Scientist: The target is an SCP2 domain-containing protein from Archaeoglobi: MVEVIYPKEGLANLLGNLIMQNTRRDIKKAEIARKTRGTVVIEIRDLGFTATVELKGDRIEVRNGKPEELSDCALISANFGVISYLLGNNSTIKSLKFMLSGKLKIKKMLLAKKLSTIMSTR

The starting nanobody, numbered sequentially along its chain, is: QVQLQESGGGLVEAGGSLRLSCLGSGLSSIISVIGWFRQAPGKEREFVASIFLTGRFTNYADSVKGRFTISRDNAKNTVYLQMSSLKPEDTAVYYCAGYRWLEPKVWGQGTQVTVSS

Predicted complex (target, then binder):
């Protein structure tokens, strides 16, 4: 039901495949995706990669890089290890610990959390 | 367990070239990214270049763009850093790191690169 469009390379390919698999295998994640609109930028700081996830309800578009204008976007920004952990363990408590220690930066928490839930492998 | 080993370091004159190799036992599909880092004496370790092993997307520090190229050889489970137009400022120990989902990253032991003027 949710169409996921993503390129063949880079962080966007990885995230796009994950989102596609999760929304096909888990009806709850597909429902969250259909009810969600917004743009989330994911930044892996230590490796210098970024990707942009656009949630449009019936369609999710993932691209490498970030948009010129970030003010209307949610943000998930951390080093690879933290991002990897959160993909496997969608824990609010662990996210708060990472934020308090400065390891994780999130803007627009509600949208970021919805995307994190969609992408989580658990 | 995954182990990484760098090679190809040495002494080279300014303007010269070197190719570093990062050979990994267990460079299977579970490693998503290989990164190169370097550390000069008295300085903090800094990012040099990275490559996604699936999709081959790359990134470079500004200080090395246009001079260094990261690449991979699928057949040999090896990632290369081709360094050209070397400068004395590139003198450092170079490390490769392997990044895995849900696992701690893995570091190689380092290889010394010395660029003489």

Where do they meet?

Colleague: On the target, the site combines helical residues, including L14, F80, S84 and L87, with strand residue F49 and loop residues G10 and L47. The binder's CDR2 lies over target G10 and F49, while CDR3 reaches F80 through L87. All structures and binding outcomes here are computed estimates, and none has been measured.

Scientist: Take F52L, N59L, Y99A and R100M. In CDR2, F52 touches target G10, L11 and F49, and N59 hydrogen-bonds to the target backbone at L47 and G48. In CDR3, Y99 rests on target L47 and F80, and R100 grazes F80 and S84. What happens to affinity?

Colleague: Predicted affinity falls sharply, and no reliable pose emerges. Leucine cannot make asparagine's side-chain hydrogen bonds, and alanine lacks tyrosine's ring. Either could matter, but the replacements aren't tested separately.

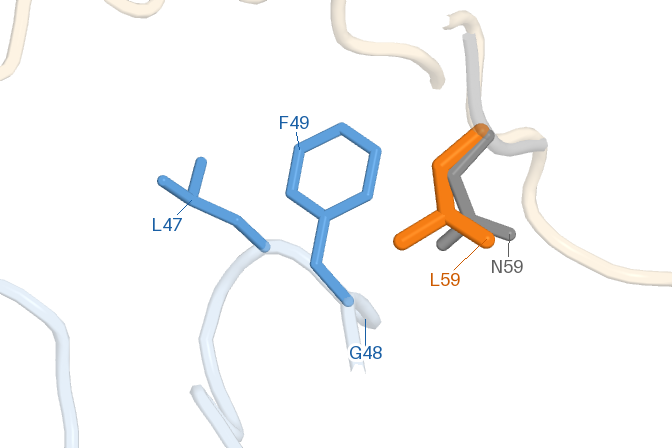
N59L, laid onto the earlier design's pose near target L47, G48 and F49, with the old side chain gray, the new one orange and target residues blue. Each close-up shows one of several predicted models, with close polar atoms joined by dashes; some don't hold up in repeat predictions, and the text doesn't count them.

Scientist: Do V33T, T58A, R100K and L102F hurt binding? V33 in CDR1 touches target L47, T58 skims target F49, and L102 in CDR3 bonds through its backbone to target S84.

Colleague: No, predicted binding is essentially unchanged, so the parent sequence stays. F102 keeps that hydrogen bond and adds contact with target S84, L87 and G88, while the other positions touch what they did before. The extra contact brings no evident net gain.

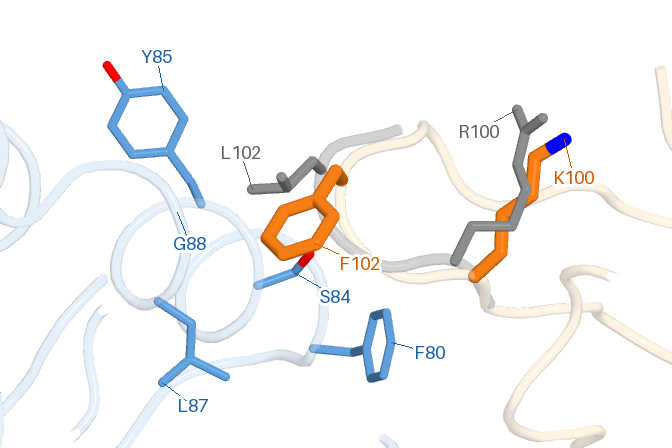
L102F and R100K near target F80, S84, L87 and G88.

Scientist: With L102I alone, at that same link to target S84, would binding get stronger?

Colleague: No, it is predicted to weaken, with no trustworthy pose. Isoleucine branches closer to the backbone than leucine or phenylalanine, which might disturb the loop where it bonds to the target.

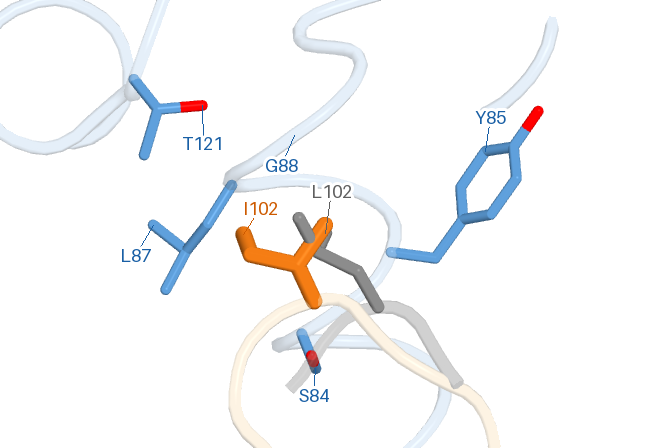
L102I near target S84, L87, G88 and T121.

Scientist: Do V33Y and R100W improve complementarity, given V33's contact with target L47 and R100's light touch on target F80 and S84?

Colleague: No, modelled binding is much worse, and the placement is uncertain. Both introduce bulky rings. Tyrosine may crowd target L47, though the tryptophan could also be responsible.

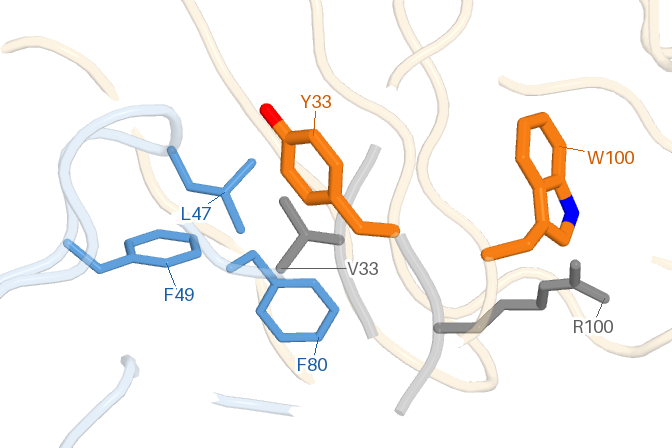
V33Y and R100W near target L47, F49 and F80.

Scientist: What do N59L and L102A do to affinity? The old residues hydrogen-bond to target L47 and G48, and to S84, respectively.

Colleague: They greatly reduce predicted affinity, leaving no dependable pose. Both variants containing N59L fare badly, suggesting that the target's exposed backbone needs a polar partner, but shrinking binder residue 102 may contribute.

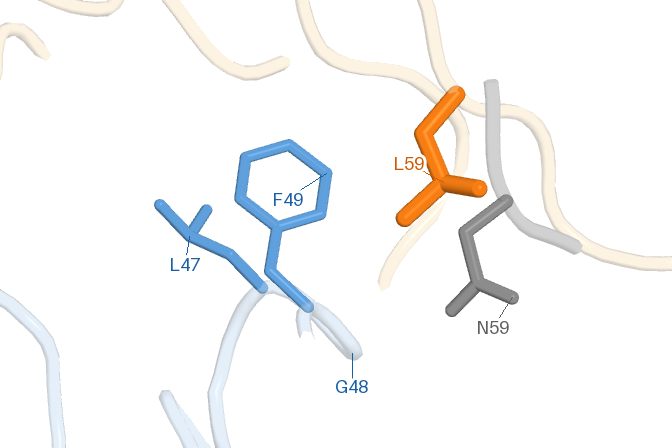
N59L near target L47, G48 and F49.

Scientist: Do F52V, G55P, F57Q and Y99S hurt binding? Besides the contacts of F52 and Y99 already described, G55 brushes target K8 and E9, and F57 covers target G10, F49 and N64.

Colleague: Yes, severely in the prediction, which finds no convincing arrangement. The variant strips aromatic rings from the interface while proline constrains CDR2. Lost packing and altered loop shape are both plausible causes.

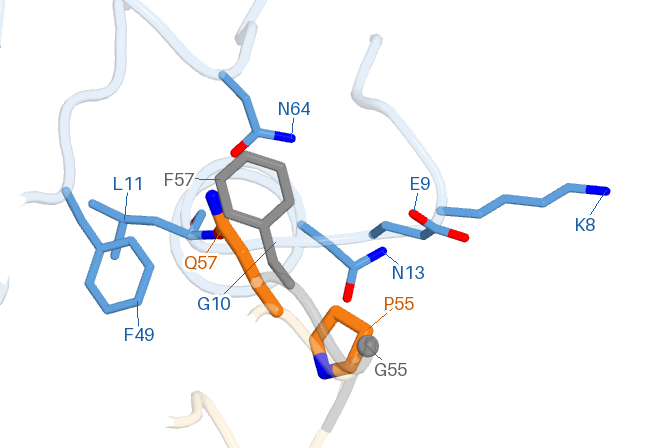
F57Q and G55P near target K8, E9, G10, F49 and N64.

Scientist: If the binder carried F52L, T54N, R56G and L102Y, would binding strengthen? F52 lies against target G10, L11 and F49, and L102 bonds to target S84. T54 and R56 in CDR2 have no lasting contact.

Colleague: Yes, it is predicted to strengthen, and this becomes the parent sequence. L52 preserves the old contacts. N54 hydrogen-bonds to target N13 and, backbone to backbone, to G10. Y102 keeps the S84 bond and reaches target L87, G88 and T121, while G56 stays out of contact. The additions probably outweigh losing binder N59's bond to target G48 and binder W101's contact with target L14, though no single replacement can take the credit.

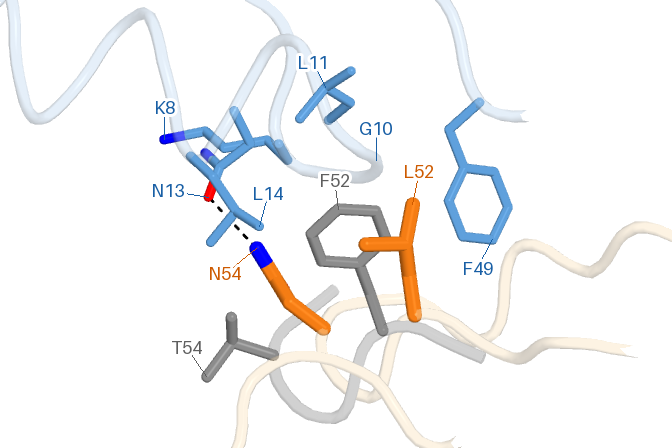
F52L and T54N near target G10, L11, N13 and F49.

Scientist: Do Y99H and W101F improve the fit? In CDR3, Y99 spans target L47 and F80, and W101 lies against target F80, S84 and L87.

Colleague: No, computed binding worsens greatly, without a credible pose. Both rings shrink and histidine is more polar, so they may cover this largely hydrophobic patch less well.

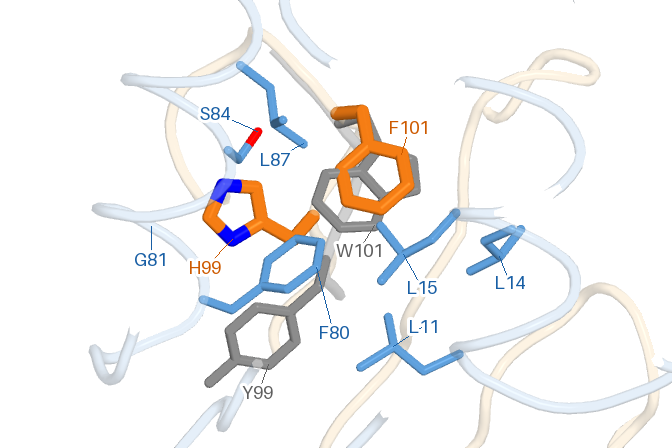
W101F and Y99H near target L14, F80, S84 and L87.

Scientist: How do S50Y, I51Y, N54Y and R100G affect affinity? S50 in CDR2 bonds to the backbone of target L47 and touches F49, which I51 only skims. N54 bonds to target G10 and N13, and R100 remains peripheral.

Colleague: Predicted affinity drops steeply, and the complex is unresolved. Tyrosines may overcrowd CDR2 and displace its short polar links, while glycine could loosen CDR3.

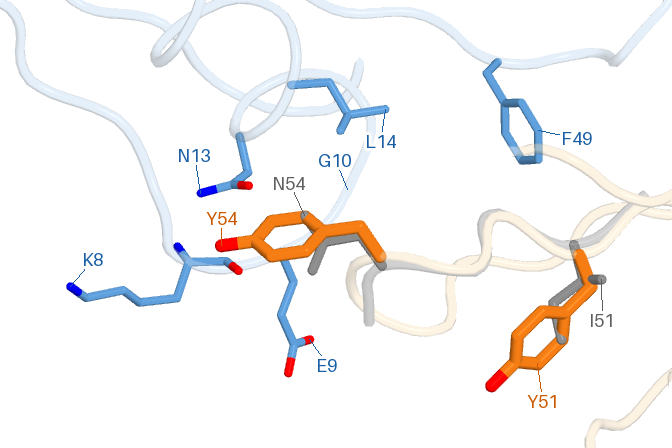
N54Y and I51Y, laid onto the earlier design's pose near target G10, N13 and F49.

Scientist: Do S32V and I34V in CDR1 hurt binding? S32 just reaches target L14, and I34 makes no persistent contact.

Colleague: No, they help in the prediction, and both enter the parent sequence. V32 now rests against target F80, a suitable neighbour for a nonpolar side chain. That could explain the gain, although V34, still out of contact, may act indirectly.

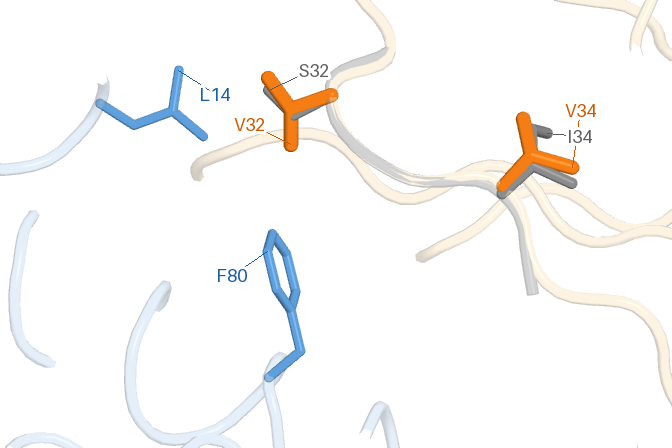
S32V and I34V near target L14 and F80.

Scientist: G55 in CDR2 now only brushes target E9. Would G55L strengthen binding?

Colleague: No, binding is expected to weaken greatly. L55 touches target E9, G10, N13 and L14, and binder F57 gains contact with target F49. But binder N54 loses its backbone bond to target G10, L52 leaves target L11, and V33 leaves target F49. Glycine probably permits a loop shape that matters more than the added surface.

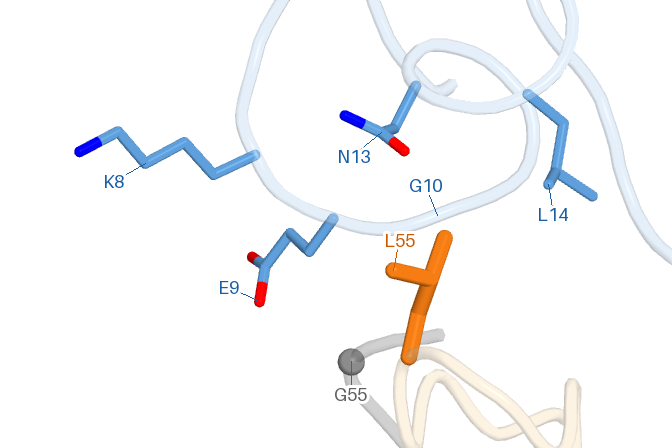
G55L near target E9, G10, N13 and L14.

Scientist: Does S50R improve complementarity where serine touches target L47 and F49 and bonds to L47's backbone?

Colleague: No, predicted binding worsens. R50 still touches target L47, but bonds to D46's backbone instead and loses F49. Binder N59 also loses its bond to target L47, while binder L52 and F57 lose target L11 and E9, respectively. The long side chain seems to unsettle the surrounding fit.

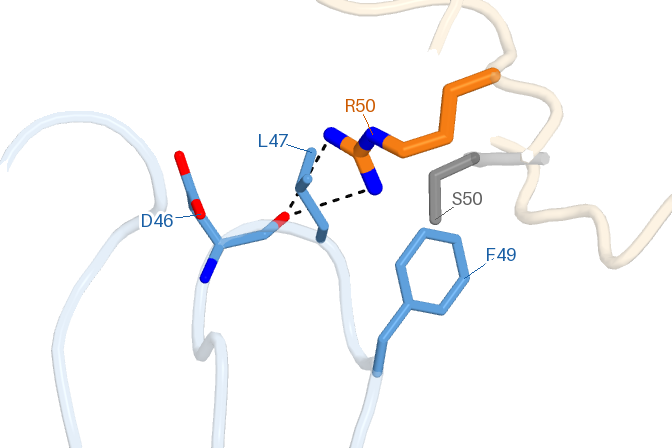
S50R near target D46, L47 and F49.

Scientist: What does V33A do to affinity? The valine currently sits against target L47 and F49.

Colleague: It raises predicted affinity greatly and joins the parent sequence. A33 hardly reaches target L47, yet binder N59 gains contact with target F49. Binder N54 settles against target G10, exchanging its backbone-to-backbone bond for a side-chain bond to that backbone. Less bulk may let CDR2 seat better, consistent with the little-changed variant containing valine-sized threonine and the poor one containing tyrosine.

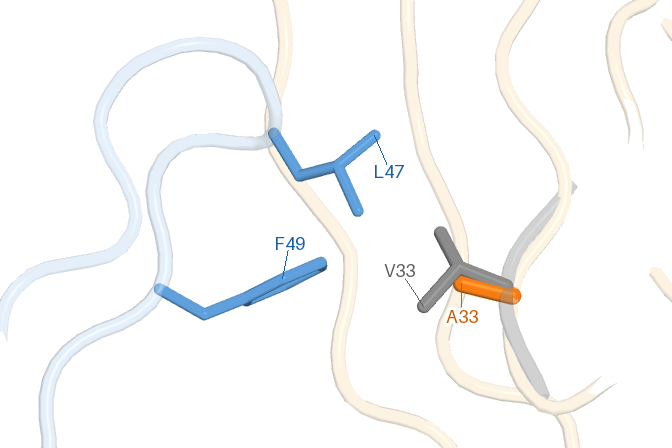
V33A near target L47 and F49.

Scientist: Do S50Q, L52G, F57Y and Y102D hurt binding? S50 bonds to target L47, L52 and F57 share target G10 and F49, and Y102 covers target L87, G88 and T121.

Colleague: Yes, predicted binding suffers badly, with no reliable placement. Glycine removes packing, glutamine lengthens a seemingly confined side chain, and aspartate puts charge beside target L87. Their individual effects, and that of F57Y, remain unknown.

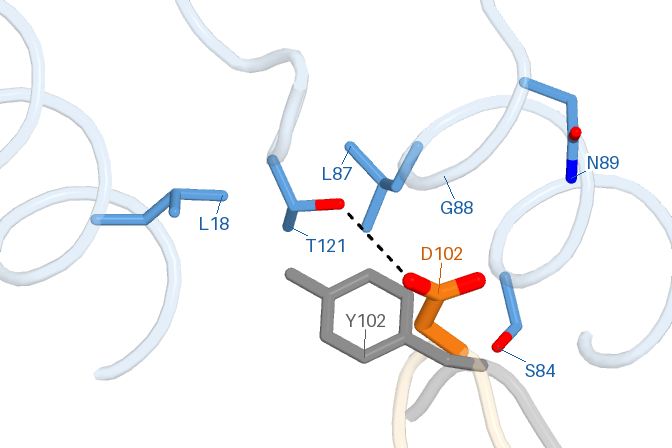
Y102D near target S84, L87, G88 and T121.

Scientist: Would S50V, Y99N, R100F and K105F strengthen binding? S50 and Y99 both touch target L47, R100 grazes target F80 and S84, and K105 in CDR3 grazes target D46.

Colleague: No, the prediction is far weaker and gives no clear pose. Losing serine's hydroxyl and tyrosine's ring may cost more than phenylalanines at the edge can repay.

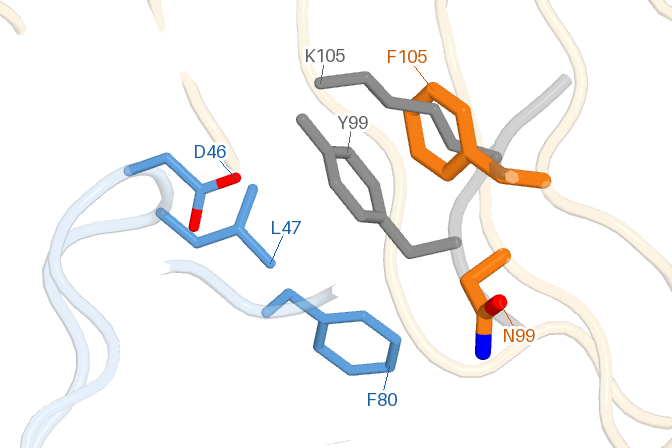
Y99N and K105F, laid onto the earlier design's pose near target D46, L47 and F80.

Scientist: Does F57L improve the fit, where the ring spans target E9, G10, F49 and N64?

Colleague: No, modelled binding worsens. L57 retains only target F49, suggesting that this position needs a broad, flat side chain as well as hydrophobicity.

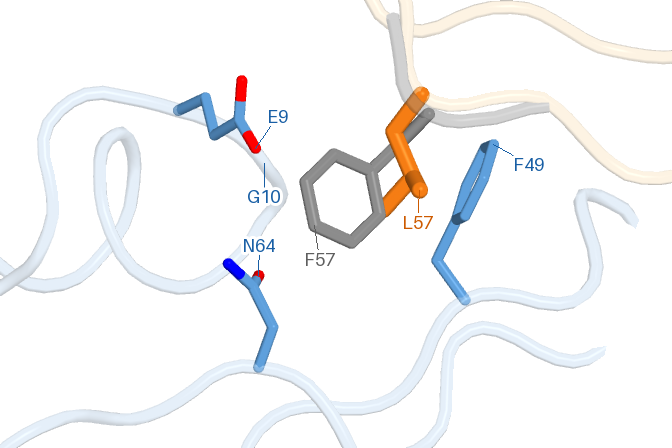
F57L near target E9, G10, F49 and N64.

Scientist: Which design comes out best?

Colleague: The one carrying S32V, V33A, I34V, F52L, T54N, R56G and L102Y. Its interface is confidently modelled, and its predicted binding is far better than the starting design's: QVQLQESGGGLVEAGGSLRLSCLGSGLSSIIVAVGWFRQAPGKEREFVASILLNGGFTNYADSVKGRFTISRDNAKNTVYLQMSSLKPEDTAVYYCAGYRWYEPKVWGQGTQVTVSS

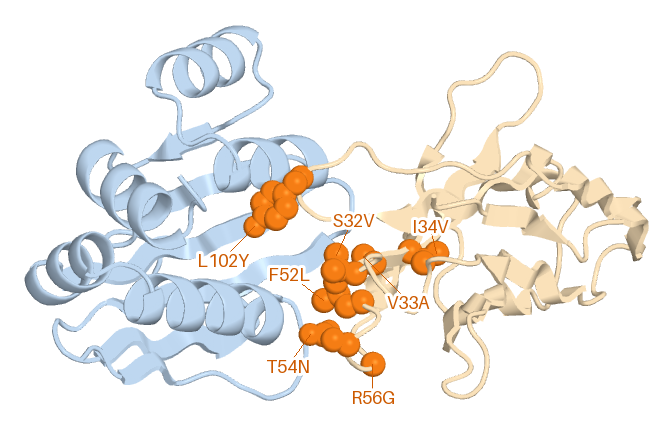
The final complex, with the target pale blue, the binder pale orange and side chains that differ from the start as orange spheres.

Scientist: So what does this target want from a binder?

Colleague: The predictions favor hydrophobic cover over the target's helical patch, from binder V32, Y99, W101 and Y102, with the backbone of 102 bonded to target S84. Around target G10 and F49, they favor binder L52 and an aromatic ring at 57. Compact polar side chains supply the hydrogen bonds: binder S50 and N59 to the backbone of target L47, and binder N54 to target G10 and N13.

The clearest single-replacement lessons are to keep alanine at binder position 33 and glycine at 55, and to avoid arginine at 50, leucine at 57 and isoleucine at 102. Shrinking the rings at 99 and 101 or making 59 nonpolar also looks unfavorable, though that evidence comes from combined replacements. Added contact appears useful only when it leaves the neighbouring fit intact.